Antibody Fv design against a cotton TF-B3 domain

The target is a TF-B3 domain-containing protein from Gossypium (cotton), and the sequence used may be just one domain of it.

Target sequence: MTEKFKVVLDQIKKEKLRFHHSGGALPTVSSDLPVRDENGRSWKFNCKSEGGNFFSLSGTEWRSFAKSKVNPMVTLYWEEDEHVYTIRVRNF

Starting Fv, heavy and light variable domains: VH: EVQLVQSGAEVKKPGESLKISCKGSGYTSKYDYIGWVRQMPGKGLEWMGVIRPYKSIKRYSPSFQGQVTISADKSISTAYLQWSSLKASDTAMYYCARDLGLLDPGFFDYGLAVWGKGTTVTVSS VL: QSVLTQPPSASGTPGQRVTISCSGSSSKFGGYYLYWYQQLPGTAPKLFIYRDDKRPSGVPDRFSGSKSGTSASLAISGLRSEDEADYYCAARVGFYPTWVFGTGTKVTVL

The site consisted mainly of strands and loops, running from P34 to K44 and from W78 to R88, with helical E61 nearby. It included basic R36 and R41 and an acidic cluster of E79, D81 and E82. Binder residues are always marked heavy or light here, and unmarked residues are the target's. Numbering is sequential along each chain and follows no antibody scheme.

All structures and binding outcomes described here were predicted by computation, and none was measured in an assay. Each round mutated the baseline, the best design so far.

Round 1 combined heavy L103G in CDR-H3 with light Y96K in CDR-L3. The leucine had rested against H83, while the tyrosine hydrogen-bonded to E79 and lay against E82. Predicted affinity decreased. The lysine formed salt bridges with both glutamates, but the glycine only grazed the target. The new charge pairs probably could not repay the loss of two bulky side chains.

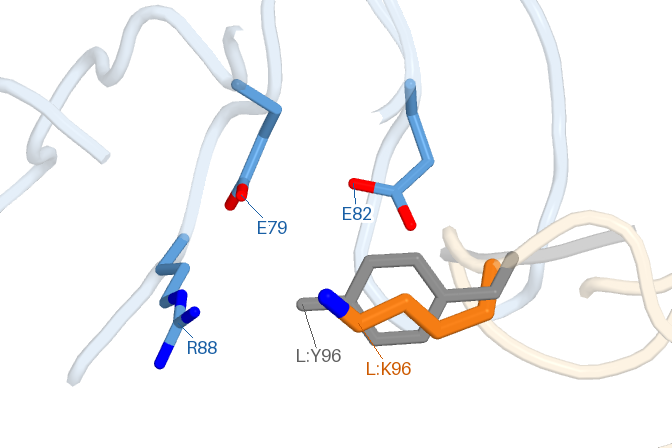
Light Y96K near E79, E82 and R88, with the old side chain gray, the new one orange and target residues blue. Dashes in these pictures mark polar contacts in a single prediction; the text follows the consensus of the predictions, so the two can differ.

Round 2 tried heavy Y31S in CDR-H1 and heavy F108D in CDR-H3. The tyrosine had contacted H83, and the phenylalanine covered P34, S42 and K44. The variant came out far behind in the prediction and could not be placed reliably on the target. Losing aromatic surface at two separate spots may have been too costly.

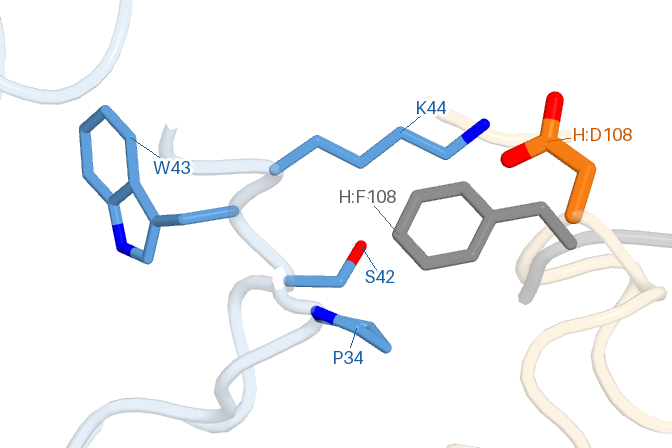
Heavy F108D overlaid on the baseline complex, near P34, S42, W43 and K44.

In round 3, heavy G101N accompanied light Y33I in CDR-L1. The glycine had only brushed R36, whereas the tyrosine lay along R41 and S42 and hydrogen-bonded to the S42 backbone. Predicted affinity decreased sharply, and no dependable complex emerged. An isoleucine side chain cannot make that hydrogen bond, and replacing glycine may also have strained CDR-H3.

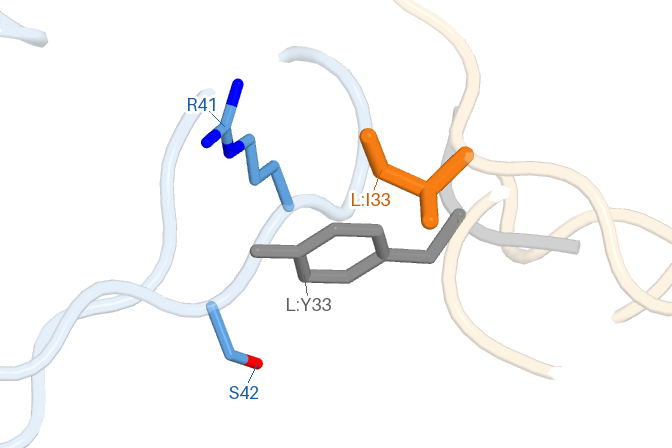
Light Y33I beside R41 and S42.

Round 4 introduced heavy R52K in CDR-H2 and heavy L102M in CDR-H3. The arginine had hydrogen-bonded to the backbone of E80 and D81, and the leucine sat on P34, V35, R36 and S42. This pair came out ahead in the prediction and became the baseline. The lysine bonded to the E82 backbone and to H83, also resting against the histidine, while methionine kept the leucine's partners. A better-placed amine or a more adaptable hydrophobic side chain could explain the gain.

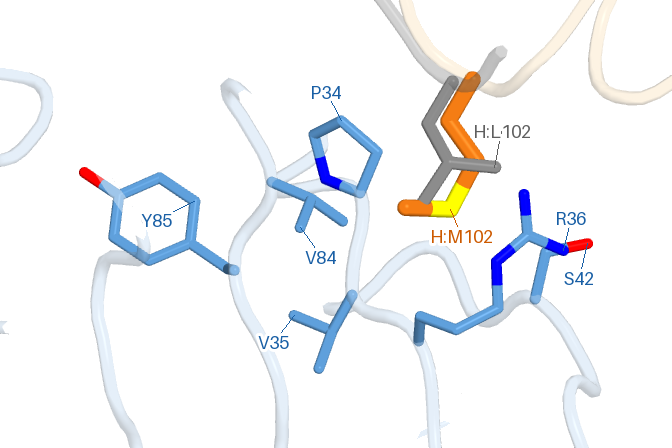
Heavy L102M among P34, V35, R36, S42 and V84.

Round 5 made two CDR-L3 mutations, light R92L and light F95E. The arginine had pressed against R36 despite their like charges, and the phenylalanine spanned R36, D37, E38, T86 and R88. There was a large decrease in predicted affinity, with the binding arrangement left uncertain. Trading a broad ring for a carboxylate near acidic D37 and E38 may have outweighed any relief of repulsion.

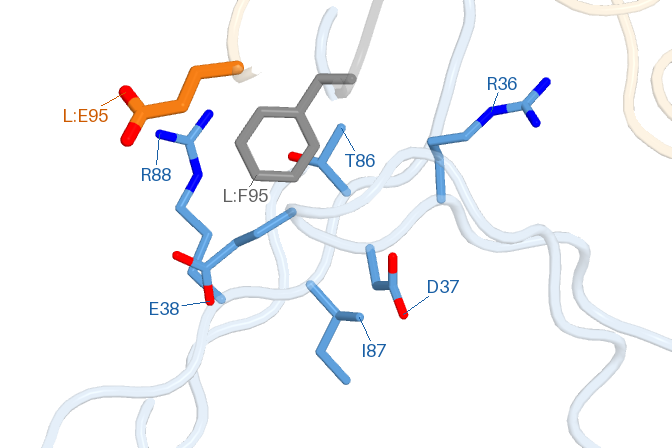
Light F95E superimposed on the baseline complex, near R36, D37, E38, T86 and R88.

Round 6 paired heavy I57R with heavy M102F. The isoleucine had leaned on D81 and E82, and the methionine covered P34, V35, R36 and S42. The design came out well behind in the prediction. The arginine formed salt bridges with both acids and the phenylalanine additionally reached V84, yet heavy D109 lost its salt bridge to R36 and heavy F108 left P34. The rigid ring may have displaced its CDR-H3 neighbours.

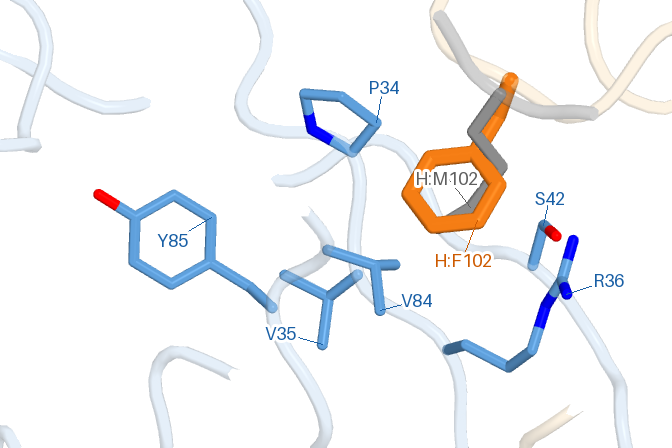
Heavy M102F with P34, V35, R36, S42 and V84.

Round 7 combined the reversion heavy K52R with light Y96K. The lysine had engaged H83 and the E82 backbone, and the tyrosine lay against E79 and E82, hydrogen-bonding to the former. Predicted affinity decreased. The arginine bonded to the D81 backbone and still touched H83, but heavy K55 lost its salt bridge to D81. Light K96 merely rested on E82 this time, suggesting that it was an unreliable partner for these acids.

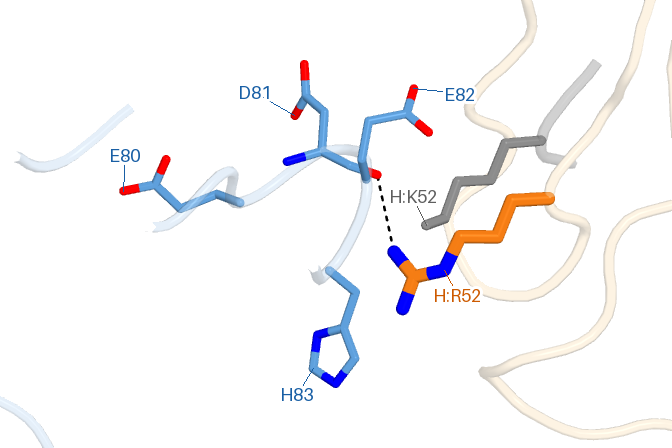
Heavy K52R near E80, D81, E82 and H83.

The mutations in round 8 were heavy Y31K and light P97R. The tyrosine had rested on H83, and the CDR-L3 proline made only glancing contact with E82. In the prediction, the variant came out far behind. The lysine scarcely reached H83, the arginine sat near the like charge of R36, and heavy K55 again lost its salt bridge. Repulsion, lost ring contact and a loop deprived of proline could all have contributed.

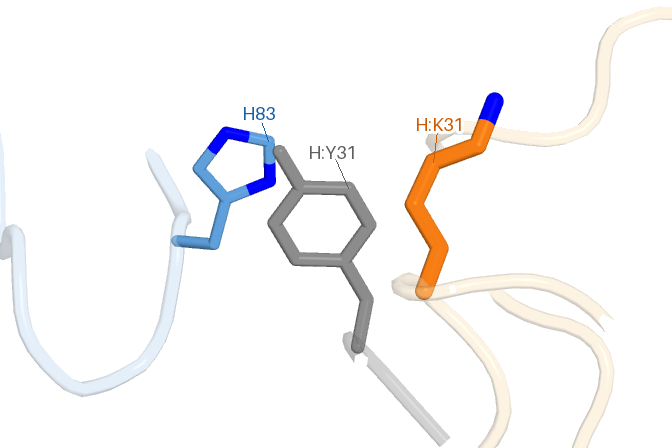
Heavy Y31K beside H83.

Round 9 changed CDR-L1 with light G31Y and light Y33Q. The glycine had skimmed N39 and R41, while the tyrosine contacted R41 and S42 and bonded to the S42 backbone. Predicted affinity increased, and both mutations entered the baseline. The new tyrosine settled against N39. The glutamine kept the R41 contact and the backbone bond, and added a hydrogen bond to the S42 side chain. Its amide probably suited this polar strand edge in a way that isoleucine could not.

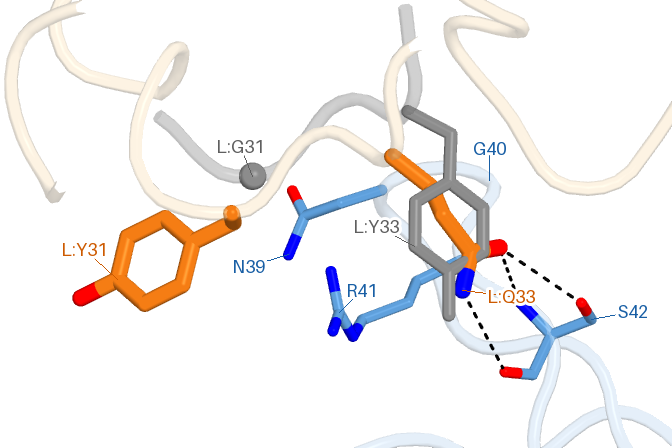
Light Y33Q and light G31Y along N39, G40, R41 and S42.

Round 10 brought the reversion light Y31G together with light R92S. The tyrosine had lain against N39, and the arginine against R36. The variant came out ahead in the prediction and became the baseline. Both small residues made only faint contact, while heavy Y33 gained a hydrogen bond to the E82 backbone and heavy K52 reached D81. Removing a positive charge beside R36 was the likeliest benefit, and the tyrosine on N39 appeared dispensable.

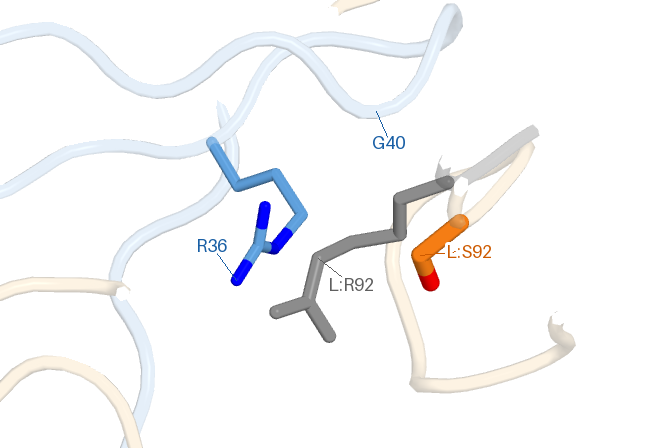
Light R92S near R36 and G40.

Round 11 tested heavy R59V and heavy L103F. The CDR-H2 arginine had formed a salt bridge with E82, and the leucine touched W78 and H83. Predicted affinity decreased. The valine had no lasting contact, the phenylalanine retained only H83, and heavy K52 lost its hydrogen bond to that histidine. The acidic loop probably needed its charge partner, and the larger ring offered no evident compensation.

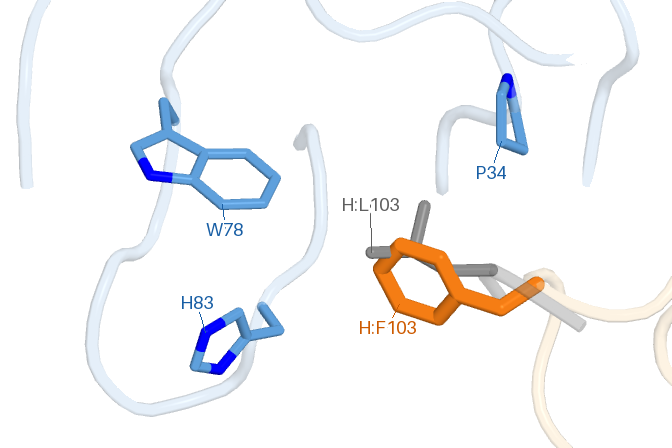
Heavy L103F near P34, W78 and H83.

Round 12 joined heavy D109E to light S92E. The CDR-H3 aspartate had formed a salt bridge with R36 and a hydrogen bond with S42, while the serine lay at the fringe of N39 and G40. The pair came out far behind in the prediction. Light E92 bridged to R36, but heavy E109 held no stable contact, and light Q33 and light R51 each lost a hydrogen bond to S42. Keeping the charge was apparently not enough, perhaps because glutamate was too long for this spot.

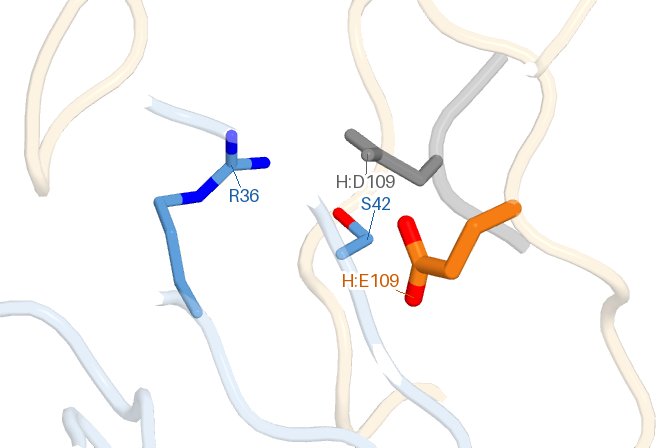
Heavy D109E near R36 and S42.

In round 13, heavy Y31R was combined with light D52R in CDR-L2. The tyrosine had contacted H83, and the aspartate formed a salt bridge with R41. Predicted affinity decreased steeply, and the model found no trustworthy placement. Reversing the charge opposite R41 plausibly turned attraction into repulsion, on top of losing the ring at H83.

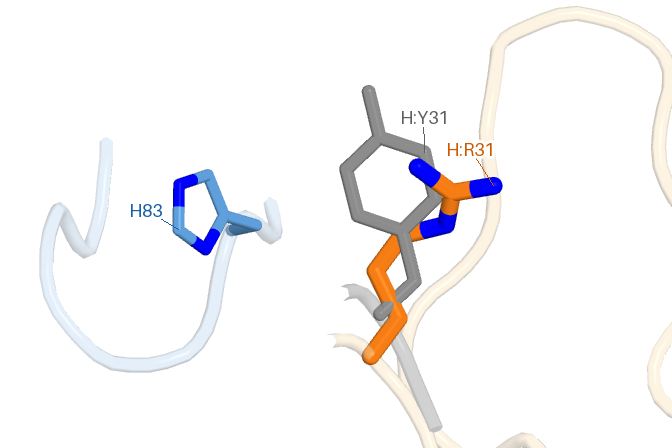
Heavy Y31R beside H83.

Round 14 applied heavy D109F and light G30R. The aspartate had linked R36 and S42, and the CDR-L1 glycine was just within reach of R41. Again the prediction put the variant far behind. The phenylalanine lay on P34 and S42, heavy M102 lost contact with R36 and S42, and the arginine added no substantial interaction. A bulky nonpolar ring seemed a poor substitute for the aspartate's polar bonds.

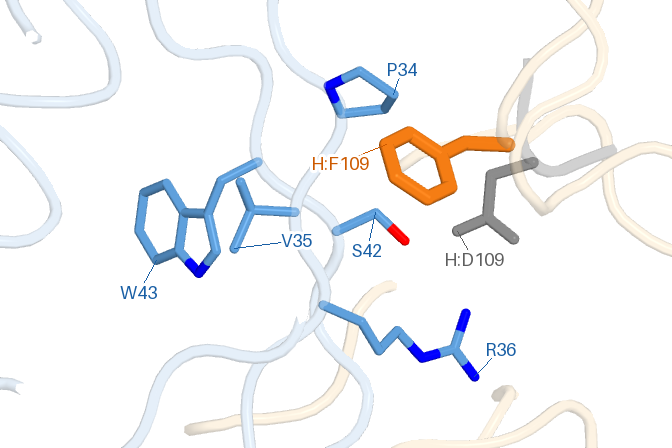
Heavy D109F among P34, V35, R36, S42 and W43.

Round 15 made heavy Y31G and heavy I57V. The tyrosine had rested against H83, and the isoleucine against D81 and E82. Predicted affinity decreased. The glycine lost touch with the target, the valine hardly reached the acids, and heavy Y33 and heavy K52 each gave up a hydrogen bond. Smaller side chains probably supported this loop less well. Since the decrease was moderate even with glycine, the steeper falls involving heavy Y31 likely owed something to their partner mutations or added charge.

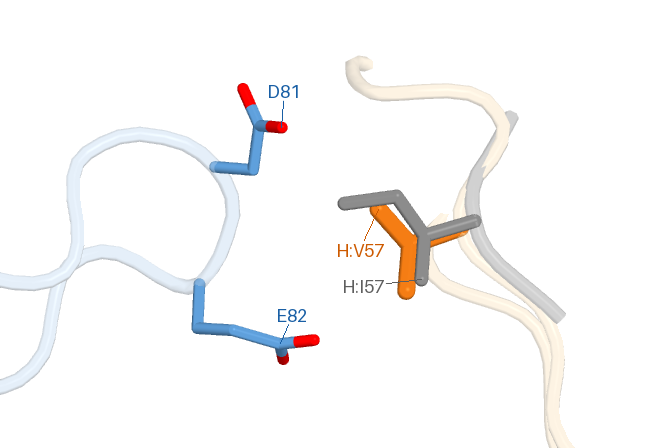
Heavy I57V near D81 and E82.

Round 16 altered neighbouring residues with light F95R and light Y96E. The phenylalanine had covered D37, E38, T86 and R88, and the tyrosine engaged E79 and E82. The decrease in predicted affinity was large, and no reliable bound structure was obtained. Besides removing both rings, the mutations would have put arginine near R88 and glutamate near two acids, a likely source of repulsion.

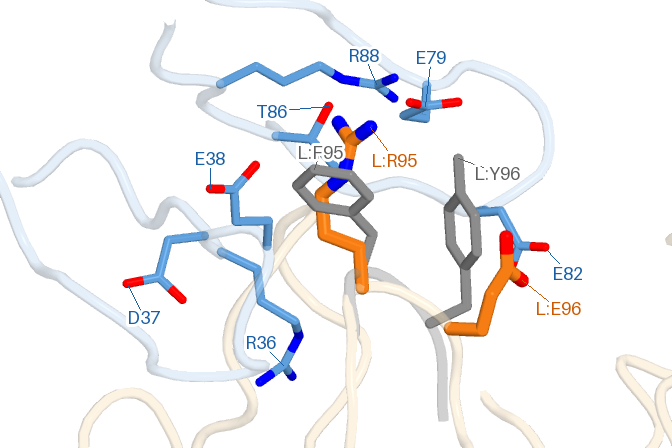
Light F95R and light Y96E overlaid on the baseline complex, near R36, D37, E38, E79, E82, T86 and R88.

Round 17 combined heavy D109T with light D52N. These aspartates had formed salt bridges with R36 and R41, respectively, and the first also bonded to S42. The design came out far behind in the prediction, its position on the target unresolved. Neutral replacements presumably left both arginines without their charge partners.

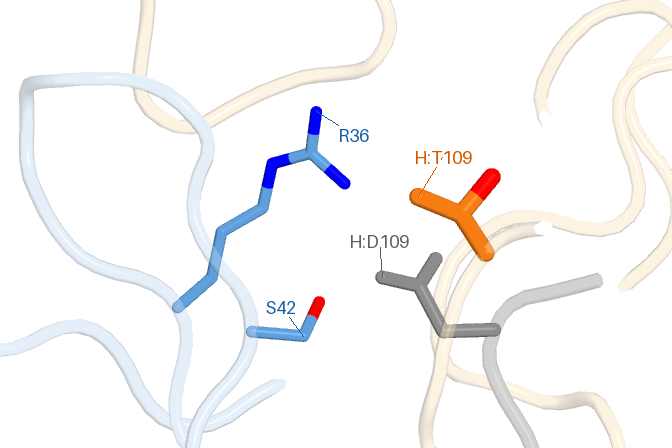
Heavy D109T near R36 and S42.

Round 18 paired heavy Y54A in CDR-H2 with heavy D109S. The tyrosine had only skirted H83, while the aspartate held R36 and S42. Predicted affinity decreased greatly. The alanine made no persistent contact. The serine kept a hydrogen bond to S42 but could not replace the salt bridge, and light Q33 and light R51 each lost a bond to S42. As in round 12, the aspartate seemed to support a wider polar network.

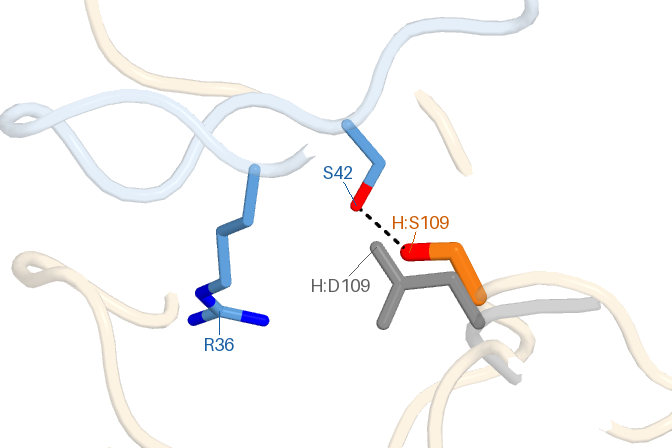
Heavy D109S near R36 and S42.

The best design overall was the round 10 baseline, carrying heavy R52K, heavy L102M, light Y33Q and light R92S. It came out far ahead of the start in the prediction, and its interface was modelled with confidence.

Final Fv: VH: EVQLVQSGAEVKKPGESLKISCKGSGYTSKYDYIGWVRQMPGKGLEWMGVIKPYKSIKRYSPSFQGQVTISADKSISTAYLQWSSLKASDTAMYYCARDLGMLDPGFFDYGLAVWGKGTTVTVSS VL: QSVLTQPPSASGTPGQRVTISCSGSSSKFGGYQLYWYQQLPGTAPKLFIYRDDKRPSGVPDRFSGSKSGTSASLAISGLRSEDEADYYCAASVGFYPTWVFGTGTKVTVL

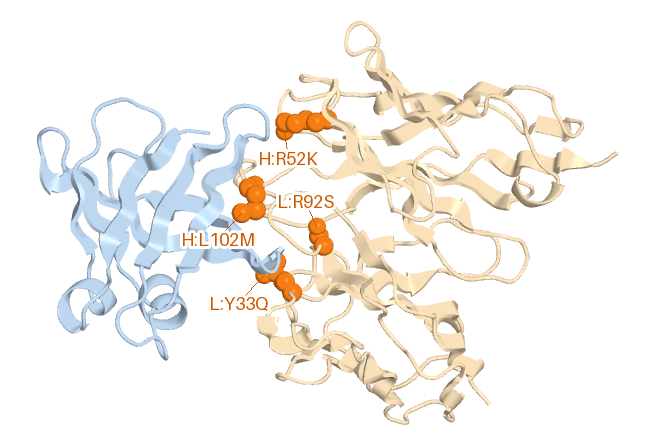
The final complex, with the target pale blue, the binder pale orange and side chains that differ from the start shown as orange spheres.

Because mutations came in pairs, the preference at any one position remains an inference. Along R36, R41 and S42, the predictions favored aspartates at heavy 109 and light 52 opposite the arginines, hydrogen bonding to S42 from light Q33 and light R51, and a small neutral serine at light 92. Every variant that replaced heavy D109 came out far behind, even with glutamate. The neighbouring surface around P34 suited flexible, hydrophobic heavy M102 and aromatic heavy F108.

At D81, E82 and H83, the predictions favored positive heavy K52, K55 and R59, hydrogen bonds from heavy Y33, and close packing by heavy Y31, I57 and L103. They also favored keeping the rings of light F95, over D37, E38, T86 and R88, and light Y96, against E79 and E82. The changes they argued against were placing positive charge near R36 or R41, shrinking the side chains around the acidic loop, putting phenylalanine at heavy 102 or 103, and trading a well-seated ring for a charged residue, even when a new salt bridge resulted.